# Designing a nanobody against a bacterial GyrI-like domain-containing protein

Target sequence: MKYEWRKHEKEVYGMKQTPMVIEVPAQQFIMIDGISNPNHQAFSDQVSALFSLAYAIKMGYKNIQDYTVYPLEGIWRQTQDNEKLDKNLLEYTLMIRQPDFITQDMFFESLERVKRKSLILYTMSLS

Starting nanobody, numbered sequentially along the chain: QVQLQESGGGLVQAGGSLRLSCAASGNTSGIHYMGWYRQAPGKEREFVAAIYGLGNTNYADSVKGRFTISRDNAKNTVYLQMNSLKPEDTAVYYCASDDEEYWGQGTQVTVSS

Folding the sequences together gives this model.
Amino acid sequence: MKYEWRKHEKEVYGMKQTPMVIEVPAQQFIMIDGISNPNHQAFSDQVSALFSLAYAIKMGYKNIQDYTVYPLEGIWRQTQDNEKLDKNLLEYTLMIRQPDFITQDMFFESLERVKRKSLILYTMSLS
Amino acid sequence: QVQLQESGGGLVQAGGSLRLSCAASGNTSGIHYMGWYRQAPGKEREFVAAIYGLGNTNYADSVKGRFTISRDNAKNTVYLQMNSLKPEDTAVYYCASDDEEYWGQGTQVTVSS
């Protein structure tokens, strides 16, 4: 049976029209940090790399538990403002949640399989 | 709202080759995964090959070294080059994308001995 976050975690990922307060248990993510304009090719390349790793992990370990790859999430921050002239650049962390059974060893094994395609992957982590 | 269309199936003698195509249309901007699956009569659908956003690939052990998946991003099309075909490769081949959420209608590949 395939775990589908759209169906099985509607309290977390539902499209509600009103603000809500929810309690979210601890989660883990594969992540990549960046600084750029969100419309820039570098951002798009990082998103592609992150999903490529997310799918490599899912496909490598789906016989343990199959699941739908989680959605892209991001945390955006302004750059250190007092020392920078370009306030239009954003610092960000892009991330895709991983189910709890994915270990550091599984992450690194999957990363090694994908690394040959992009240097972007050398900056990814699981936390 | 992604539609997948397979083509290129047919009848071929053992040892021969076929090239399958899967064209994606609709909301293709969010597609990060495209792959091939197959189902022989009386058997469960099984994974064959996939290609991801960086061009990295994965293959079932039964097809490694014989099948090659590739992509033409300009056409939103994925190809499966099948060489050294065997009768046990006979199946309906399905294209899939977006974590197996979208499927094509399938194309028949028949390998005669």

The structures and binding effects described here, however plausible, are computed predictions rather than measurements.

## 1. Tyr33Leu and Tyr52Lys

Q: How do Tyr33Leu and Tyr52Lys together alter the way the binder recognises the target?

A: Predicted recognition worsens. In the starting design, Tyr33 in CDR1 and Tyr52 in CDR2 both lie against target Tyr55, and Tyr52 also meets target Ser52. The variant cannot be placed reliably. Losing the aromatic rings may be the cause, but neither substitution can be blamed individually.

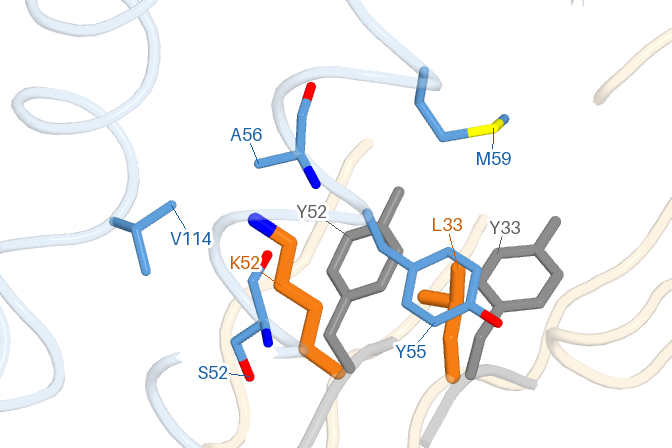
Tyr33Leu and Tyr52Lys, laid onto the earlier design's pose near target Ser52 and Tyr55, with old side chains gray, new ones orange and target residues blue. Only one of the repeated predictions is pictured each time, with dashes for its possible hydrogen bonds; the description keeps to bonds found in a majority of the models.

## 2. Asp98Pro

Q: Where does the Asp98Pro variant land relative to the current lead?

A: Below it in predicted binding. Asp98, in CDR3, only grazes target Tyr55, yet with proline no dependable binding mode emerges. Proline restricts the backbone and may disturb the neighbouring binder residue, Asp99, which is closely engaged with the target.

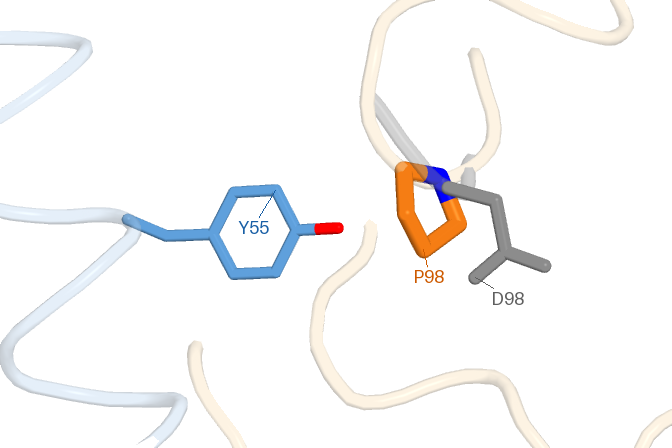
Asp98Pro with target Tyr55.

## 3. His32Trp and Tyr52His

Q: Would I regret ordering His32Trp with Tyr52His?

A: Probably, as predicted binding gets worse. His32 in CDR1 rests on target Phe51, and binder Tyr52 on Ser52 and Tyr55 of the same target helix. One ring grows while the other shrinks, and the position of the binder becomes uncertain. Either change could be responsible.

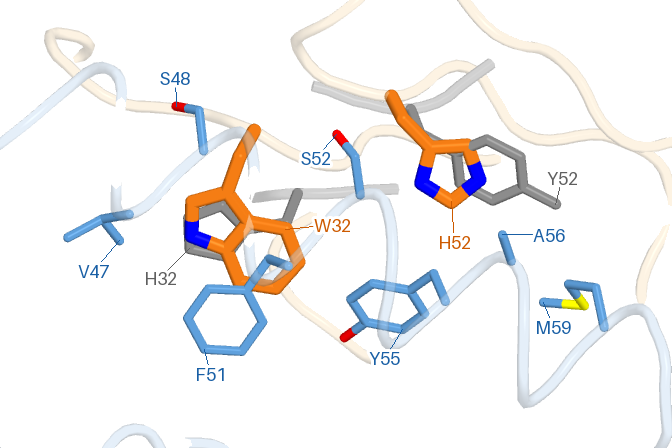
His32Trp and Tyr52His with target Phe51, Ser52 and Tyr55.

## 4. Asp99Glu

Q: What does Asp99Glu do to recognition of the target?

A: Predicted recognition is essentially unchanged. Asp99 forms salt bridges with target Lys2 and Lys58, lies against Tyr55 and Thr68, and hydrogen-bonds to the backbone of Val69. Glutamate preserves these, although the residue's backbone hydrogen bonds to target Lys2 and Tyr55 disappear. The site seems to accept either length of acid. The lead keeps aspartate.

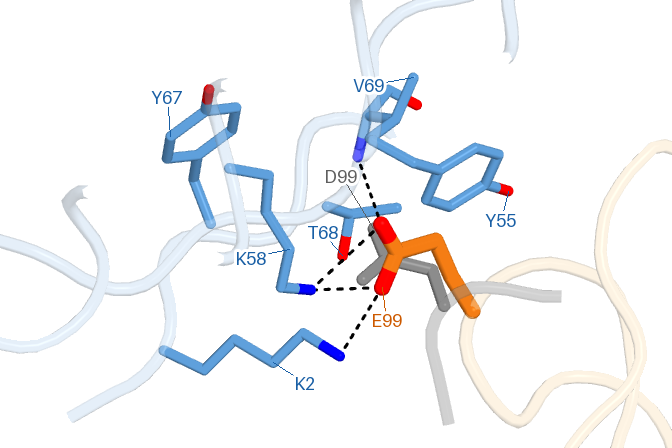
Asp99Glu with target Lys2, Tyr55, Lys58, Thr68 and Val69.

## 5. Asp98Val

Q: How does the Asp98Val variant compare with the current lead?

A: It falls below it in predicted binding. Aspartate's faint contact with target Tyr55 offers little explanation, and the variant has no trustworthy placement. Valine branches close to the backbone, so, like proline, it may interfere with the shape of CDR3.

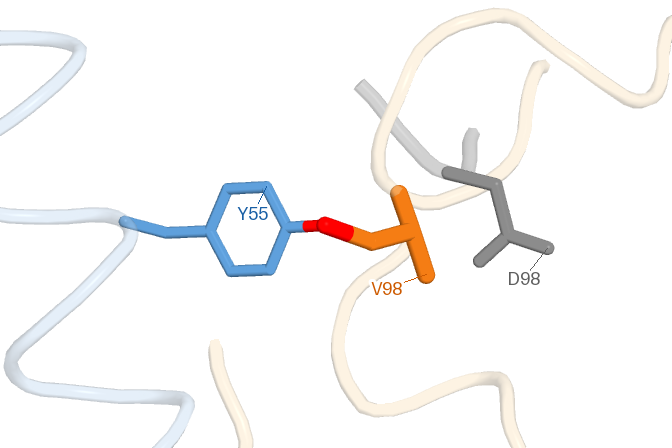
Asp98Val with target Tyr55.

## 6. Asp98Gly

Q: Is Asp98Gly an order I would regret?

A: Not really, since predicted binding stays about the same. Glycine brushes target Tyr55 just as aspartate does. Binder Glu100 loses its salt bridge to target Lys62 but also moves away from the like-charged Asp66. The acid at position 98 appears dispensable in this design, which suggests that proline and valine suffer from their shapes. The starting design remains the lead.

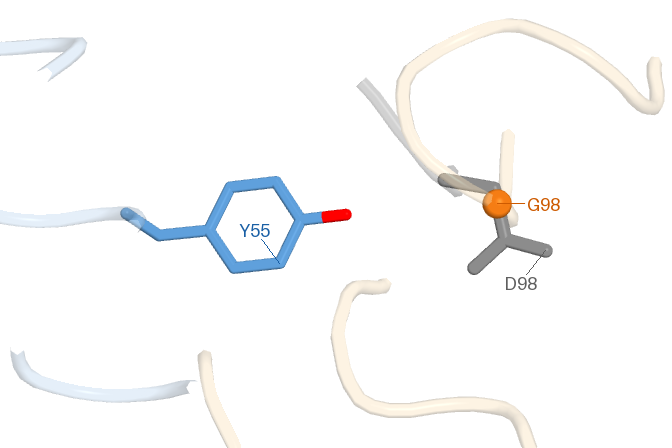
Asp98Gly with target Tyr55.

## 7. Asn56Arg and Glu101Asn

Q: How is recognition affected by Asn56Arg with Glu101Asn?

A: It is predicted to worsen. Asn56 in CDR2 hydrogen-bonds to target Ser52 and touches Val114 and Lys117, while Glu101 in CDR3 has no lasting partner. The variant settles into no convincing complex. A long, positive arginine beside target Lys117 could be unfavourable, but the effects of the substitutions cannot be separated.

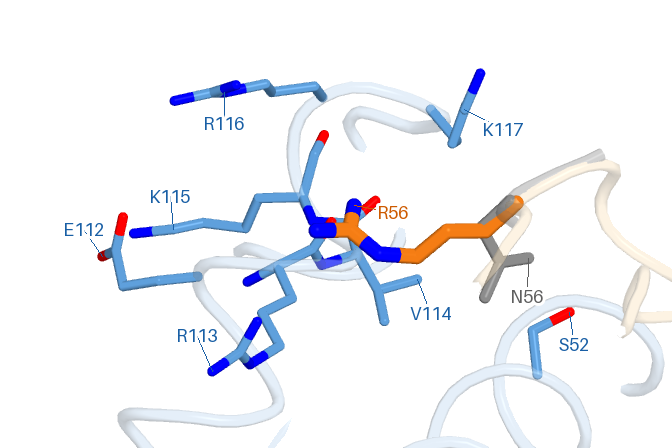
Asn56Arg, laid onto the earlier design's pose near target Ser52, Val114 and Lys117.

## 8. Glu101Arg

Q: Where does Glu101Arg stand against the current lead?

A: Above it in predicted binding. Glutamate makes no consistent target contact, whereas arginine lies against target Arg6. Their charges are alike, but the flat ends of arginines can stack, and binder Asp98 now forms a salt bridge with Arg6. That new pairing plausibly outweighs the repulsion and the loosening of binder Asn56 from target Lys117. Arg101 is carried forward.

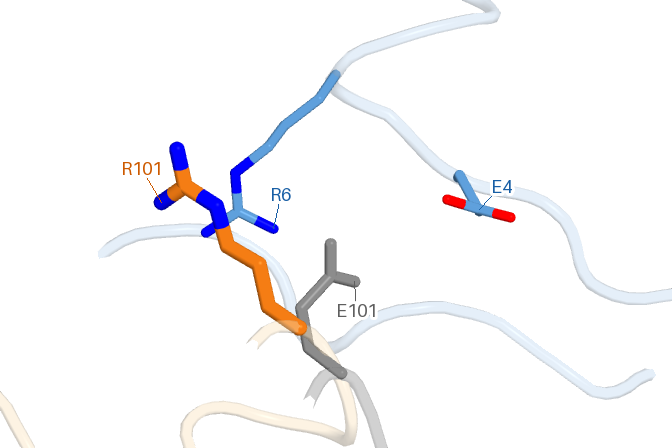
Glu101Arg with target Glu4 and Arg6.

## 9. Asn58Tyr

Q: Would I be sorry to have ordered Asn58Tyr?

A: No, it improves predicted binding. Both residues at this CDR2 position touch target Met59, but an aromatic ring probably gives methionine a broader, less polar surface. The loop also shifts: binder Gly53 loses its backbone hydrogen bond to target Ser52, and binder Leu54 leaves target Ser52 and Lys117 for Ser48. Tyr58 joins the lead.

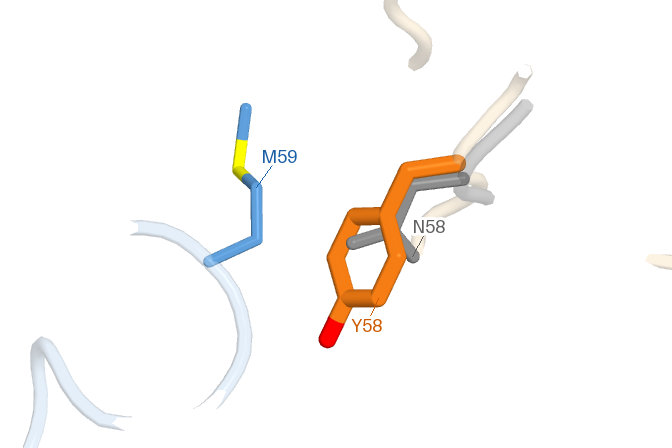
Asn58Tyr with target Met59.

## 10. Asn56Trp

Q: How does Asn56Trp change the binder's recognition of the target?

A: Predicted recognition worsens. Tryptophan spreads across target Arg113, Val114 and Lys117 but gives up asparagine's hydrogen bond to target Ser52. The added surface apparently does not make up for the loss of a small, well-placed polar group.

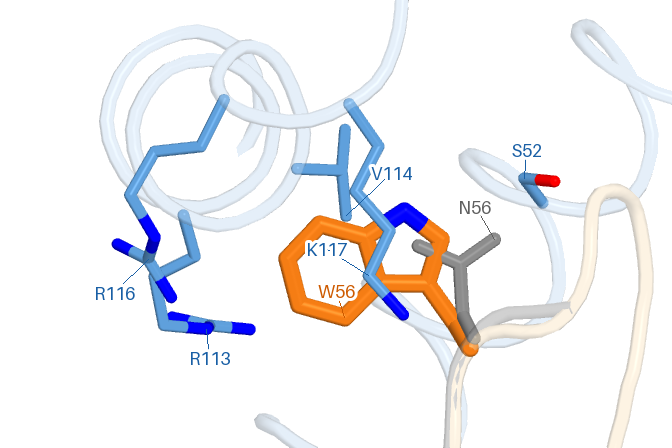
Asn56Trp with target Ser52, Arg113, Val114 and Lys117.

## 11. Asn56Thr

Q: Where does the Asn56Thr variant fall relative to the current lead?

A: Below it in predicted binding. Threonine keeps the hydrogen bond to target Ser52 but lacks asparagine's contact with target Lys117. The hydrogen bond alone is therefore not enough. Taken with tryptophan, this suggests that asparagine succeeds by combining polarity with the right reach.

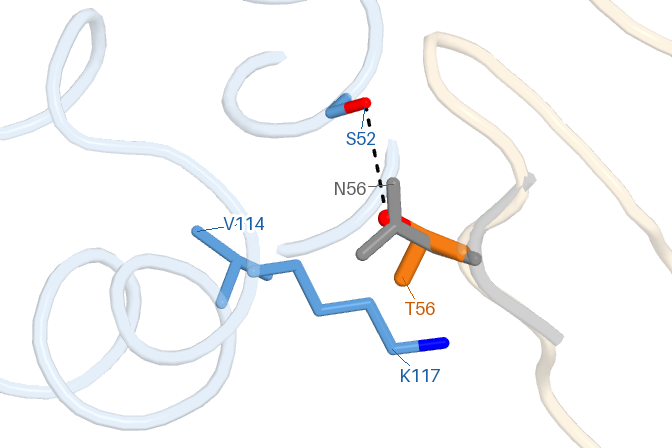
Asn56Thr with target Ser52, Val114 and Lys117.

## 12. Asp98Tyr

Q: Is Asp98Tyr something I would regret ordering?

A: Probably, because predicted binding gets much worse. In the current lead, Asp98 has a salt bridge to target Arg6. Tyrosine removes the charge and adds bulk, and no reliable complex is found. A residue that seems dispensable in the starting design may matter far more once Arg101 is present.

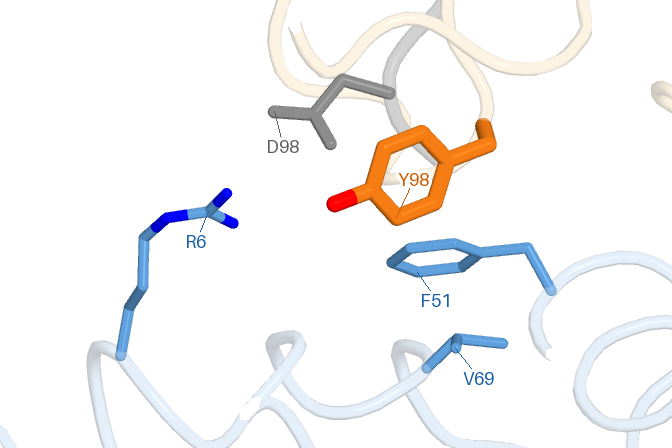
Asp98Tyr with target Arg6, Phe51 and Val69.

## 13. Tyr33Glu and Arg101Lys

Q: What happens to recognition with Tyr33Glu and Arg101Lys?

A: It is predicted to worsen sharply. Tyr33 covers target Tyr55 and Met59, while glutamate reaches only Tyr55. Lys101 still lies against target Arg6, but binder Asp98 loses its salt bridge there. A charge on a largely nonpolar patch and a weakened Arg6 pairing are both plausible causes.

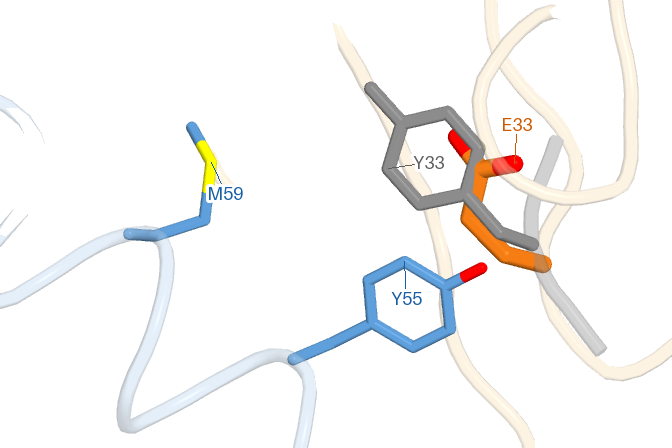
Tyr33Glu with target Tyr55 and Met59.

## 14. Tyr33Phe and Asp98Ser

Q: Where do Tyr33Phe and Asp98Ser together land against the current lead?

A: Far below it in predicted binding. Phenylalanine retains the ring that meets target Tyr55 and Met59, but serine cannot supply aspartate's salt bridge to target Arg6. The binder's placement becomes doubtful. Chemistry points towards the lost acid, although this pair alone cannot establish that.

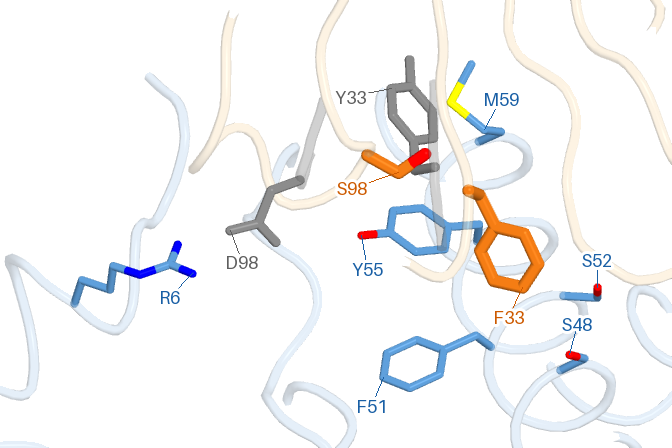
Tyr33Phe and Asp98Ser with target Arg6, Tyr55 and Met59.

## 15. Tyr33Phe and Leu54Ile

Q: Would I regret an order for Tyr33Phe with Leu54Ile?

A: No, the pair improves predicted binding. Phe33 stays on target Tyr55 but loses Met59. In CDR2, Ile54 keeps leucine's contacts with target Ser48 and Ala49 and its backbone hydrogen bond to Ser52, and also reaches Ser118 and Ile120. Binder Asn56 gains a hydrogen bond to target Ser118.

A closer CDR2 fit may explain the gain, though neither substitution is tested alone. Both are carried forward. Since Phe33 is tolerated here, Asp98Ser becomes the likelier cause of the previous variant's decline.

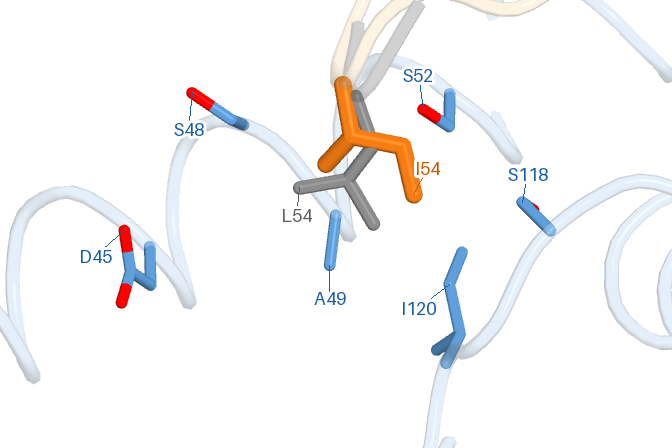
Leu54Ile with target Ser48, Ala49, Ser52, Ser118 and Ile120.

## 16. Asp99Ser

Q: How does Asp99Ser alter recognition of the target?

A: Predicted recognition worsens. Serine keeps the hydrogen bond to the backbone of target Val69 and adds others to Lys2 and Tyr55, but loses aspartate's salt bridges to Lys2 and Lys58. Binder Glu100 picks up target Lys58, apparently without fully compensating. Together with the neutral result for glutamate, this argues for a negative charge here.

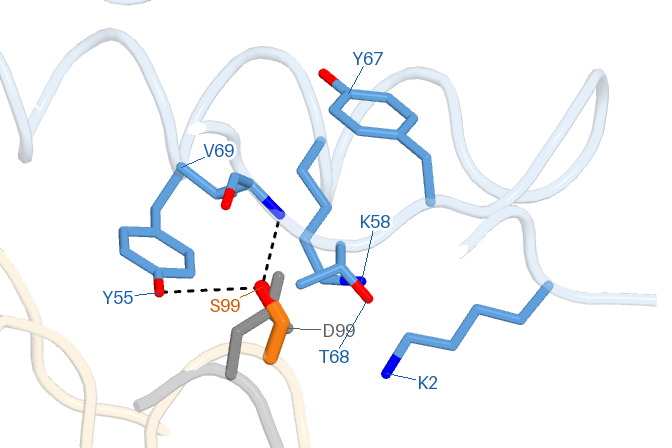
Asp99Ser with target Lys2, Tyr55, Lys58 and Val69.

## 17. Gly53Arg and Arg101Gln

Q: How does the variant with Gly53Arg and Arg101Gln compare with the current lead?

A: It lands far below it in predicted binding. Gly53 in CDR2 skims target Ser48, Phe51 and Ser52, where an arginine may find no room. Glutamine replaces the arginine that lies against target Arg6. No credible arrangement emerges, and either substitution could be at fault.

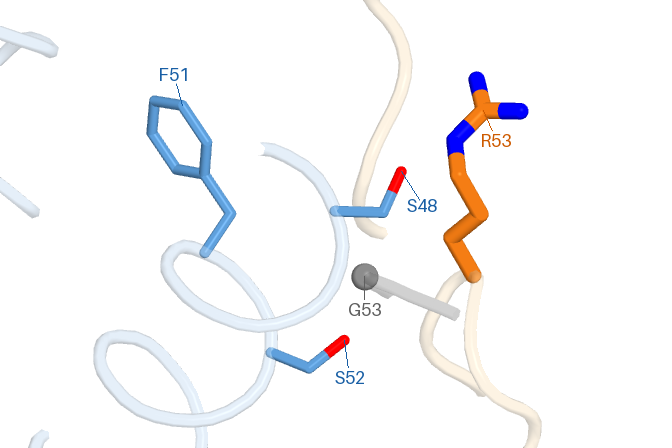
Gly53Arg with target Ser48, Phe51 and Ser52.

## 18. Asp99Phe

Q: Is Asp99Phe a substitution I would regret ordering?

A: Probably, as predicted binding drops steeply. The ring finds contacts with target Phe51, Thr68, Val69 and Tyr70, but the salt bridges to Lys2 and Lys58 and the hydrogen bond to Val69 are gone. Serine, which keeps that hydrogen bond, suffers less. Nonpolar contact seems a poor exchange for polar interactions at this site.

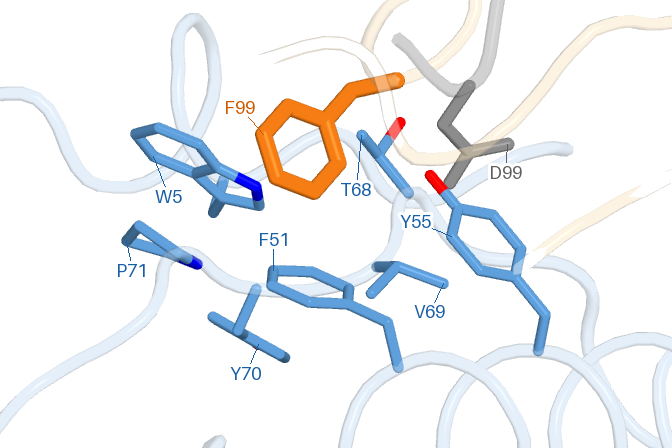
Asp99Phe with target Phe51, Thr68, Val69 and Tyr70.

## 19. Tyr52His

Q: What does Tyr52His alone do to recognition?

A: Predicted recognition worsens greatly. Like tyrosine, histidine touches target Ser52 and Tyr55, and it adds contact with Phe51 and a hydrogen bond to the Ser52 backbone. However, binder Ile54 shifts towards target Lys117, losing Ala49, Ser118 and its own backbone hydrogen bond to Ser52. The larger tyrosine may be what holds CDR2 in position.

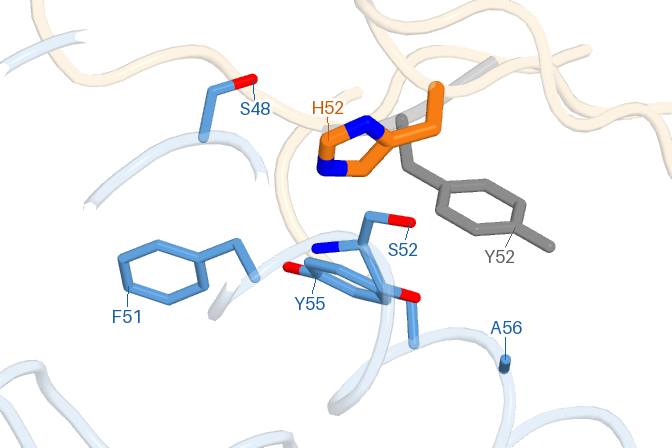
Tyr52His with target Phe51, Ser52 and Tyr55.

## What this target wants from a binder

The best design is variant 15, which carries Tyr33Phe, Leu54Ile, Asn58Tyr and Glu101Arg. It is predicted to bind far better than the starting design, with moderate confidence in the modelled interface.

Final sequence: QVQLQESGGGLVQAGGSLRLSCAASGNTSGIHFMGWYRQAPGKEREFVAAIYGIGNTYYADSVKGRFTISRDNAKNTVYLQMNSLKPEDTAVYYCASDDERYWGQGTQVTVSS

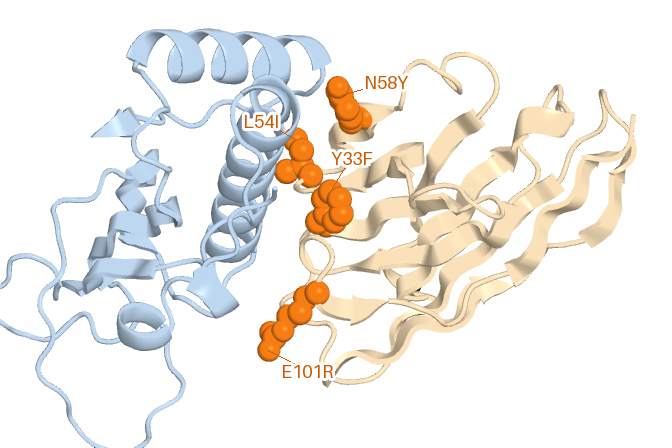
The final complex, with the target pale blue, the binder pale orange and side chains that differ from the start shown as orange spheres.

The predictions favor aromatic cover along the target helix bearing Phe51, Tyr55 and Met59. Binder His32 meets the first of these, Phe33 and Tyr52 the second, and Tyr58 and framework Phe47 the third. In CDR2, they favor a nonpolar isoleucine at 54, reaching from target Ala49 to Ile120, and asparagine at 56, hydrogen-bonded to target Ser52 and Ser118.

In CDR3, they favor an acid at 99 facing target Lys2 and Lys58, supported by binder Glu100, and the combination of Asp98 and Arg101 around target Arg6.

They disfavor uncharged residues at 99, histidine at 52, tryptophan or threonine at 56, and proline, valine or tyrosine at 98. Losing the ring at 33 or enlarging Gly53 also looks risky, though that evidence comes only from paired substitutions. Throughout, new contacts are a poor guide when they cost a salt bridge or a well-placed hydrogen bond.